Biochemist: This site on an RNase III domain-containing protein from Herpotrichiellaceae mixes greasy helical surface with acidic and basic side chains. How does a small binder cover the one while accommodating the other?

The target: MAQIQFDLTRAEEITRYQFRDRGLLYEALQSATRDRDELTGEIHESDGNRRLAKLGFAVLELAVVDEWFRRGMSHRELDLLRKKFLAKDYLSDAAQQKALHTCLSMSQRQENIAAPPMTMKLVLSAVMGAVWLDADLNLSEGLNNVKWVMQTFGSVYLYCS

The starting 63-residue minibinder: DKEKRKKRDEKIKESFEQIREELEELYQKYKKSRDDGNDDEADELLEKIIDKVQDLYDYVLKQ

Structure prediction before any mutation:
Amino acid sequence: MAQIQFDLTRAEEITRYQFRDRGLLYEALQSATRDRDELTGEIHESDGNRRLAKLGFAVLELAVVDEWFRRGMSHRELDLLRKKFLAKDYLSDAAQQKALHTCLSMSQRQENIAAPPMTMKLVLSAVMGAVWLDADLNLSEGLNNVKWVMQTFGSVYLYCS
Amino acid sequence: DKEKRKKRDEKIKESFEQIREELEELYQKYKKSRDDGNDDEADELLEKIIDKVQDLYDYVLKQ
């Protein structure tokens, strides 16, 4: 319990966002699992953060489109924003550069090792989904919160509207 | 010419606002289902939210 609370607090510091529902953040930090039942041979799967990550990536796409629309940018500029800020390598590098991997529910042996790029993309995307859902008032508040968190990870165009 | 571009931009704005309104409704339903512990309904609503956001994204890219 103390380690879980410390990991959540560290993730809030990294993102500069304090969750109203920290259970959303906890879910965002969970890795998918695939375990074989030793008795039956059946495979038990847990999606971990994958559904939240799918939502989070969709929300990032919405944030990019929203900024494009509000700023009156061209379609070519939209394509450039997409290629820069929605790329797997960008998202994973941004998450690792801010040390988000240190907040993952991983074995002790893996705490000092950078997580795989896909894992980091999923975690950052899941955190964005959690941030969006954590808003109480409306869609616009959620999008602004997501844009704020992405600015912390270096996507200044998504916040400076 | 300017008039044709202005009319297209107006249609894009109307579609964008309609989808945003639909997303707001889905967002509120999802939060209520999640808070109530209705996991099956929450999962269904989550999929609807994701689909709607992707529809908006695809719509904008085609314009």

Structural biologist: It lays two helices across the site. Nothing here has been made or assayed, so all structures and outcomes are computed.

Biochemist: The first candidate changes the binder by F16L/L23I/E24H/K31N. How does it fare?

Structural biologist: It is computed to be unfavorable. In the parent, meaning the best design so far, F16 rests on target V65, D66 and F69, while K31 pairs with target D136. The candidate has no reliable pose, so its contacts can't explain the result.

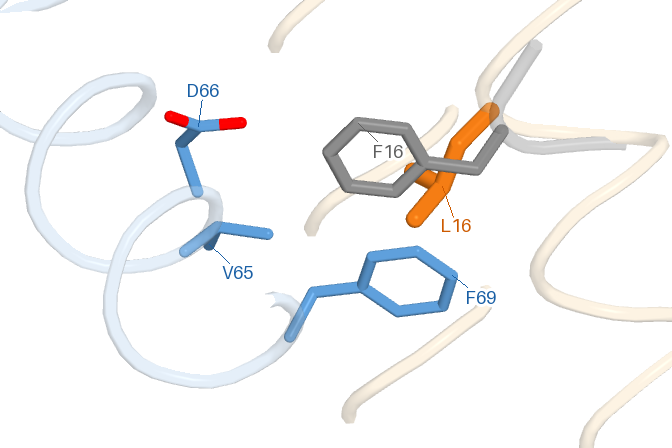
F16L overlaid on the parent's pose near target V65, D66 and F69, with the old side chain gray, the new orange and target residues blue. These views use one predicted model apiece and draw its polar contacts as dashes; some don't hold up in repeat predictions, and the text doesn't count them.

Biochemist: What about I12G/K31A/Y57M?

Structural biologist: That is predicted to be neutral. A31 gives up the salt bridge. On the second helix, M57 keeps target E61 and V65 but loses the hydrogen bond to R82. New contacts with target L137 may compensate.

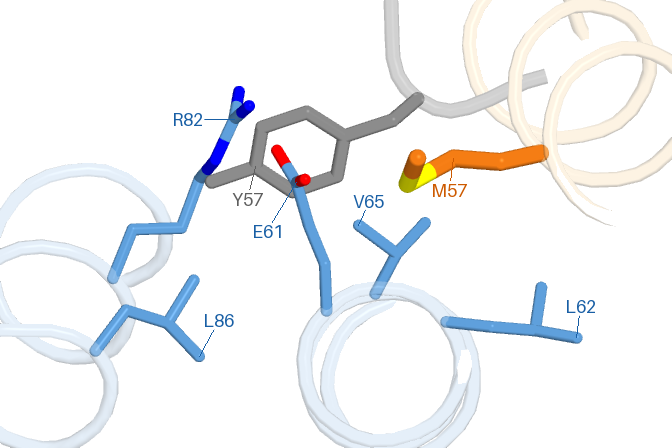
Y57M with target E61, V65 and R82.

Biochemist: And E24D/Y27H/Q28V/L46F?

Structural biologist: It is level by the score, so the parent stays. H27 covers less than tyrosine, losing target W132 and N138, while F46 adds target R51 to its L55 contact.

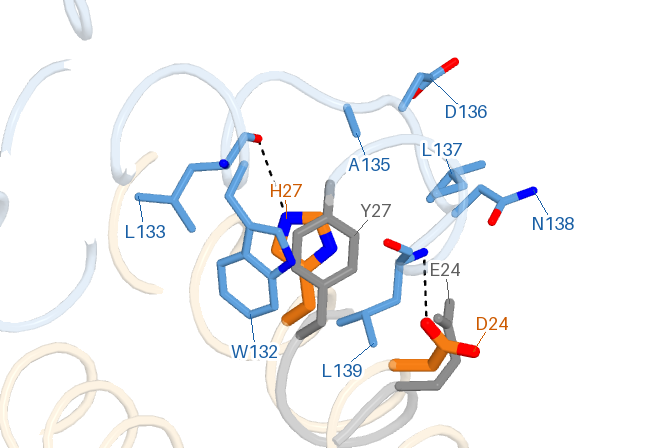
Y27H/E24D with target W132, L133, N138 and L139.

Biochemist: What does S15R/E47D do?

Structural biologist: It is predicted to boost binding and becomes the parent. Position 15 stays clear of the target, but the binder's D47 forms a salt bridge with target R51 that glutamate lacked. The shorter acid may sit better there, though first-helix contacts also rearrange.

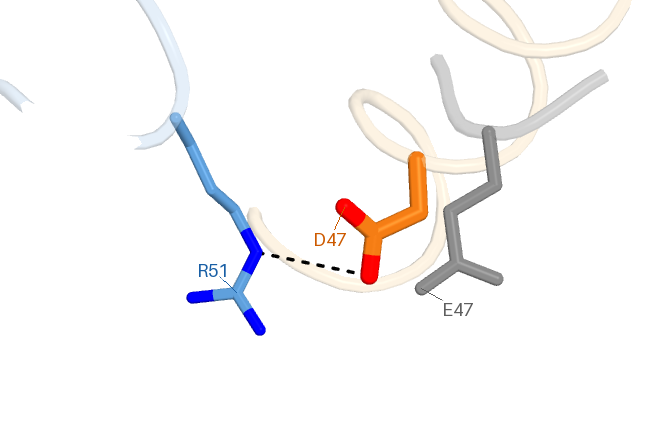
E47D with target R51.

Biochemist: Next, E14K/E24R/D43N/K62A?

Structural biologist: This comes out ahead in the prediction, and all four swaps carry forward. R24 hydrogen-bonds to the backbone of target D136, where glutamate only grazed L137. N43 stays against target R51 without a salt bridge, perhaps dispensable with the binder's D47 nearby. Positions 14 and 62 make no lasting contact.

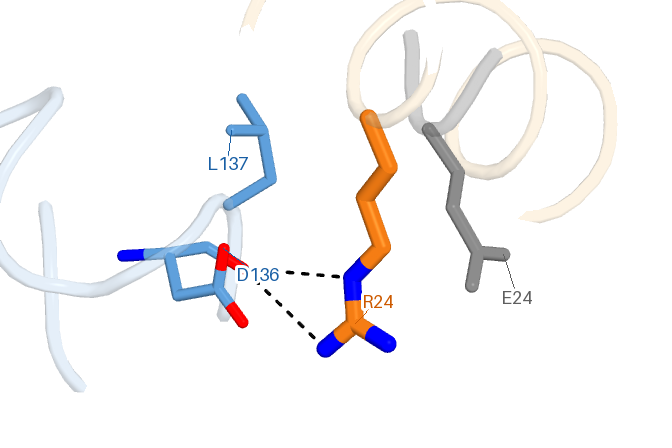
E24R with target D136 and L137.

Biochemist: Then Q28R/K31R/I50T?

Structural biologist: It is superior by the score and takes over as parent. The smaller T50 keeps target K54 and L55 but releases R51, and the binder's V53 gains target L62. The helix may settle better, but the cause is unclear; neither new arginine engages much.

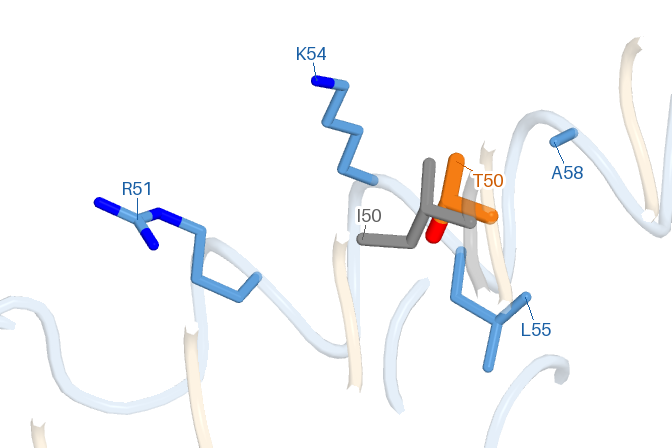
I50T with target R51, K54 and L55.

Biochemist: How about F16Y/L23R/L56S/Y57W?

Structural biologist: It falls far behind in the prediction. Y16 and R23 both leave target L137, S56 hardly reaches target L62, and W57 loses the bond to target R82. Polar groups replacing greasy ones plausibly contribute.

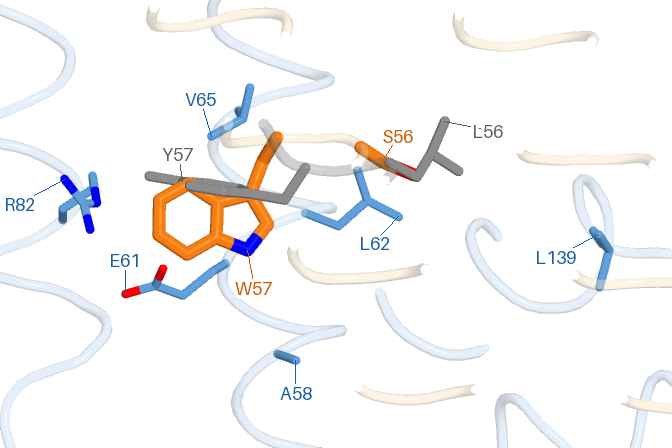
Y57W/L56S with target E61, L62, V65 and R82.

Biochemist: And F16I/R20V/N43E/T50F?

Structural biologist: That is computed to be strongly unfavorable. E43 gains a salt bridge to target R51 and F50 reaches target A58, but I16 loses target L137 and L139. The first helix also loses contacts with target F69, so its weakened packing may outweigh the gains.

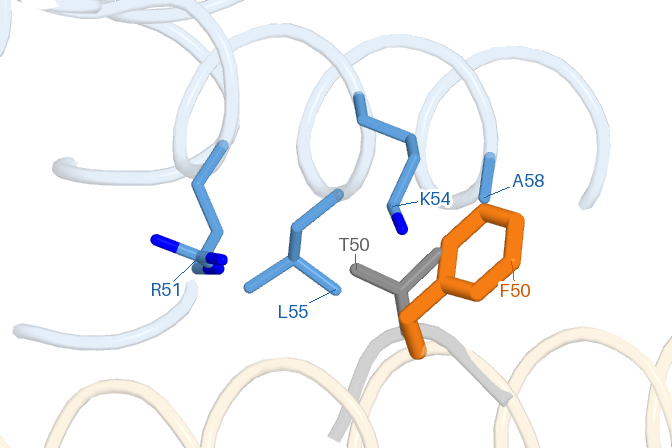
T50F with target K54, L55 and A58.

Biochemist: What comes of D9R/R34V/Y57A/L61A?

Structural biologist: It is predicted to diminish binding. Two salt bridges go, from position 9 to target R70 and from 34 to target D21. The alanines give up packing on target V65 and W68. Any of these losses could matter.

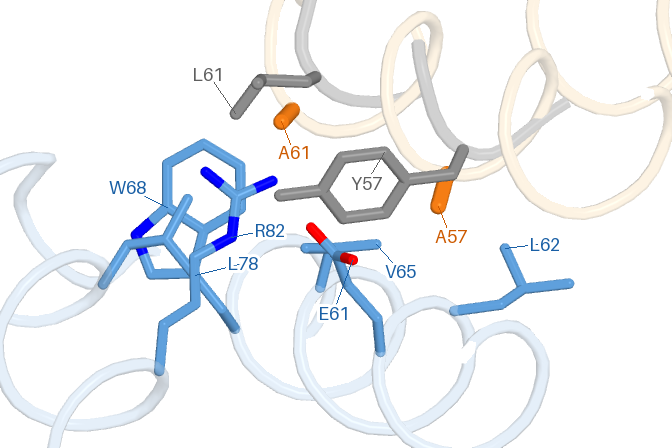
Y57A/L61A with target V65, W68 and R82.

Biochemist: And I12V/F16M/R34F/L61V?

Structural biologist: This one is inferior by the score. V12 still touches target F69, but M16 loses target L137, F34 cannot pair with target D21, and V61 falls short of target W68.

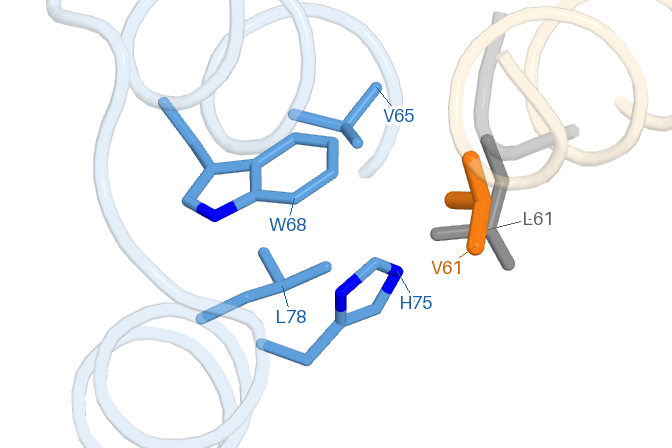
L61V with target V65 and W68.

Biochemist: What of R34N/V53M/L56D/L61V?

Structural biologist: It comes out about even in the prediction, leaving the parent in place. M53 keeps valine's hydrophobic partners on the target, although N34 disengages and D56 only brushes target L62. The pose shifts, and new first-helix contacts may offset those losses.

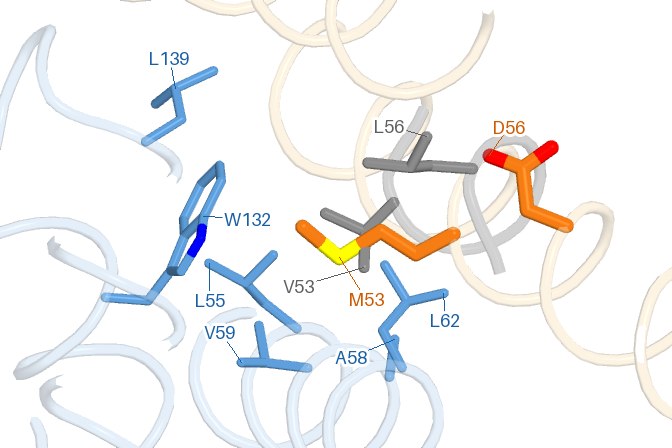
V53M/L56D with target L55, V59, L62 and W132.

Biochemist: Now I12R/V53A/Q63Y?

Structural biologist: That is predicted to be strongly deleterious. Valine nestles among target L55, A58, V59, L62 and W132, whereas alanine only skims L55 and W132, probably leaving a gap. R12 also loses target F69, though Y63 picks up that ring and W68.

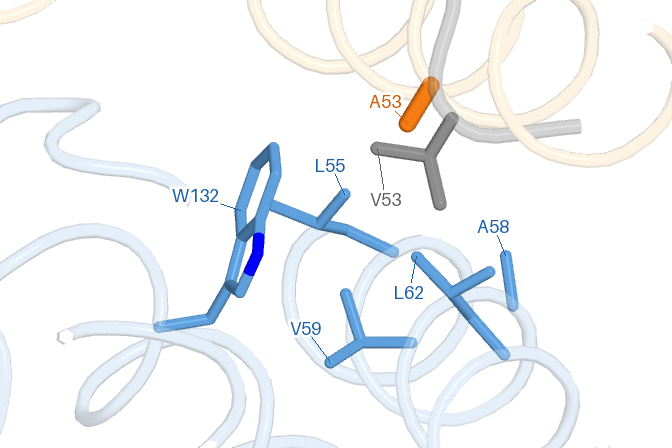
V53A with target L55, A58, V59, L62 and W132.

Biochemist: How does Y27F/N43D/L56R/Y57L do?

Structural biologist: It comes out behind in the prediction. F27 packs broadly and D43 pairs with target R51, but both tyrosine hydroxyls are gone, along with hydrogen bonds to the target's L133 backbone and R82. R56 also puts a charge against greasy target L62.

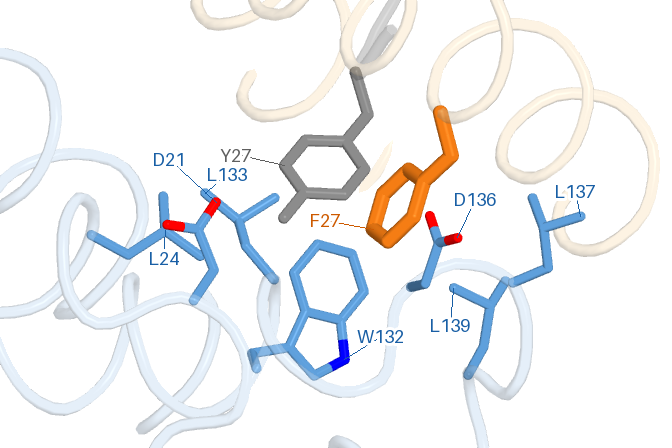
Y27F with target W132, L133 and L137.

Biochemist: And L46F/Q54N/L56I/Q63H?

Structural biologist: It is far inferior by the score. F46 adds target L55 and L133, yet the binder's R34 loses target D21 and E27. The ring might displace its neighbors, but an earlier candidate tolerated it, so the cause is uncertain.

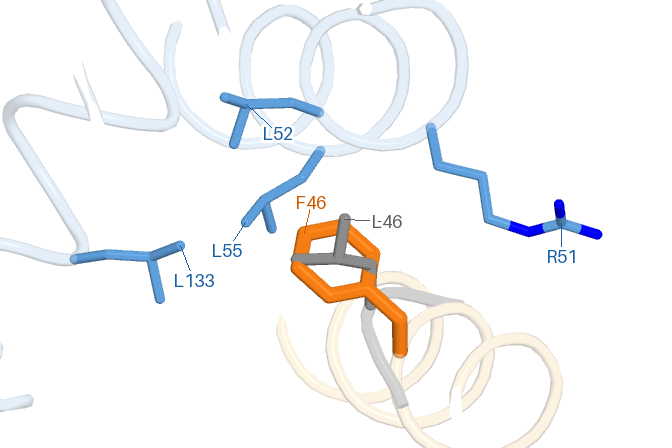
L46F with target R51, L52, L55 and L133.

Biochemist: What about R34V/N43D?

Structural biologist: The pair is computed to be unfavorable. V34 loses the salt bridge to target D21. D43 gains one to target R51 but also sits near the target's own D47, where like charges may repel.

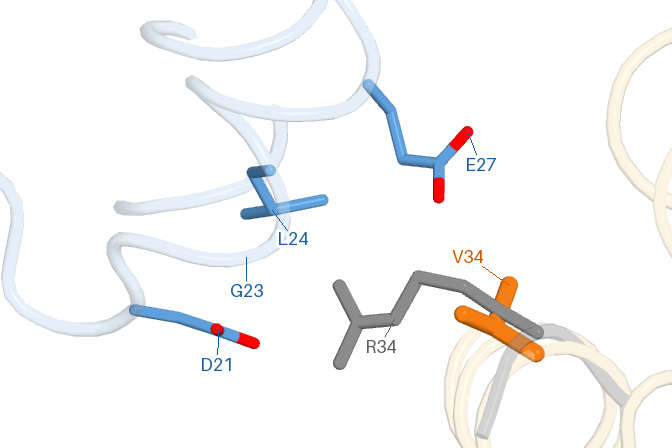
R34V with target D21, G23 and E27.

Biochemist: And R8L/E44G/L56I/L61V?

Structural biologist: Predicted binding is essentially unchanged, and the parent stands. L8 keeps target F69, I56 keeps target L62, and position 44 is peripheral either way. V61 loses most of leucine's packing, apparently at little cost.

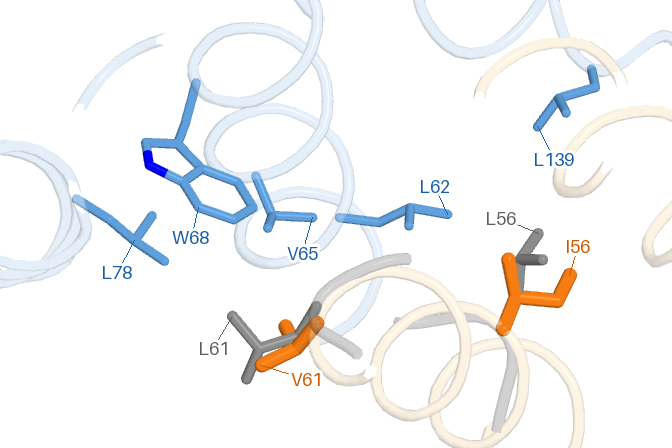
L61V/L56I with target L62, V65 and W68.

Biochemist: What does R20Y/L56Q give?

Structural biologist: It is predicted to be deleterious. Y20 gains packing on target L137 and L139, and Q56 still meets target L62. The binder's I49 loses target L133, but the contacts don't clearly explain the decline.

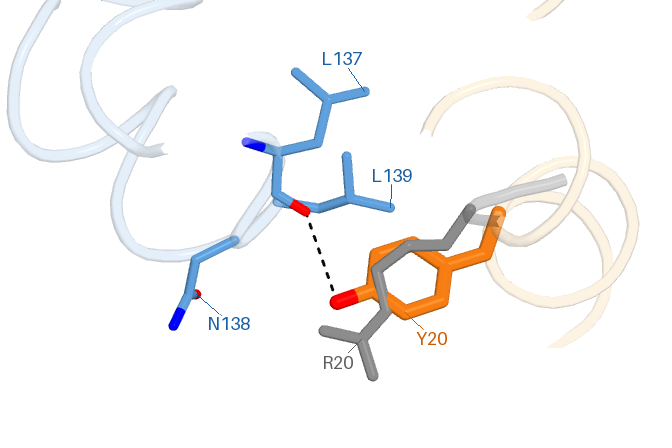
R20Y with target L137 and L139.

Biochemist: And L23N/L46K/Y57W/Q63N?

Structural biologist: It is predicted to diminish binding sharply. K46 trades target L52 for a salt bridge with E27, N23 sets an amide against target L137, and W57 touches target R82 without hydrogen bonding. Poorer hydrophobic packing is a plausible cause.

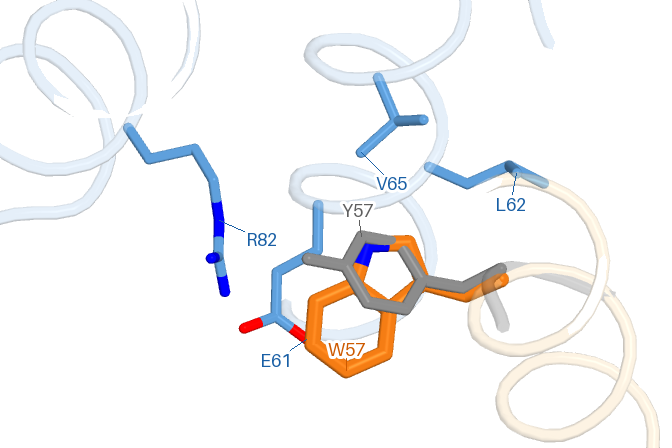
Y57W with target E61, L62, V65 and R82.

Biochemist: Which design is best overall?

Structural biologist: The one combining S15R/E47D, E14K/E24R/D43N/K62A and Q28R/K31R/I50T. It is far superior to the start by the score, with a confidently predicted interface.

Its sequence: DKEKRKKRDEKIKKRFEQIREELRELYRKYRKSRDDGNDDEANELLDKITDKVQDLYDYVLAQ

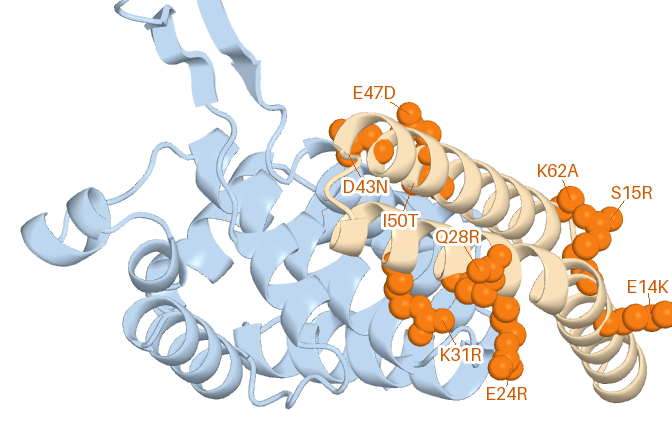
The final complex, with the target pale blue, the binder pale orange and side chains that differ from the start as orange spheres.

Biochemist: So what does this target want from a binder?

Structural biologist: The predictions favor a hydrophobic center with polar partners around it, though grouped swaps leave individual credit uncertain. On the binder's second helix, position 53 suits valine or methionine, with L46, I49 and Y57 covering the surrounding surface. On the first, F16 and L23 cover target L137, I12 meets target F69, and Y27 offers both a ring and a hydrogen bond.

At the rim, they favor the binder's D47 and a neutral N43 by target R51, a small T50, and R34 facing target D21, although one shifted pose does without that arginine. Positions 56 and 61 allow some variation. The changes to avoid, by these predictions, are alanine at 53, polar residues at 23, tryptophan at 57, replacing F16, and trading hydrophobic packing for an extra salt bridge.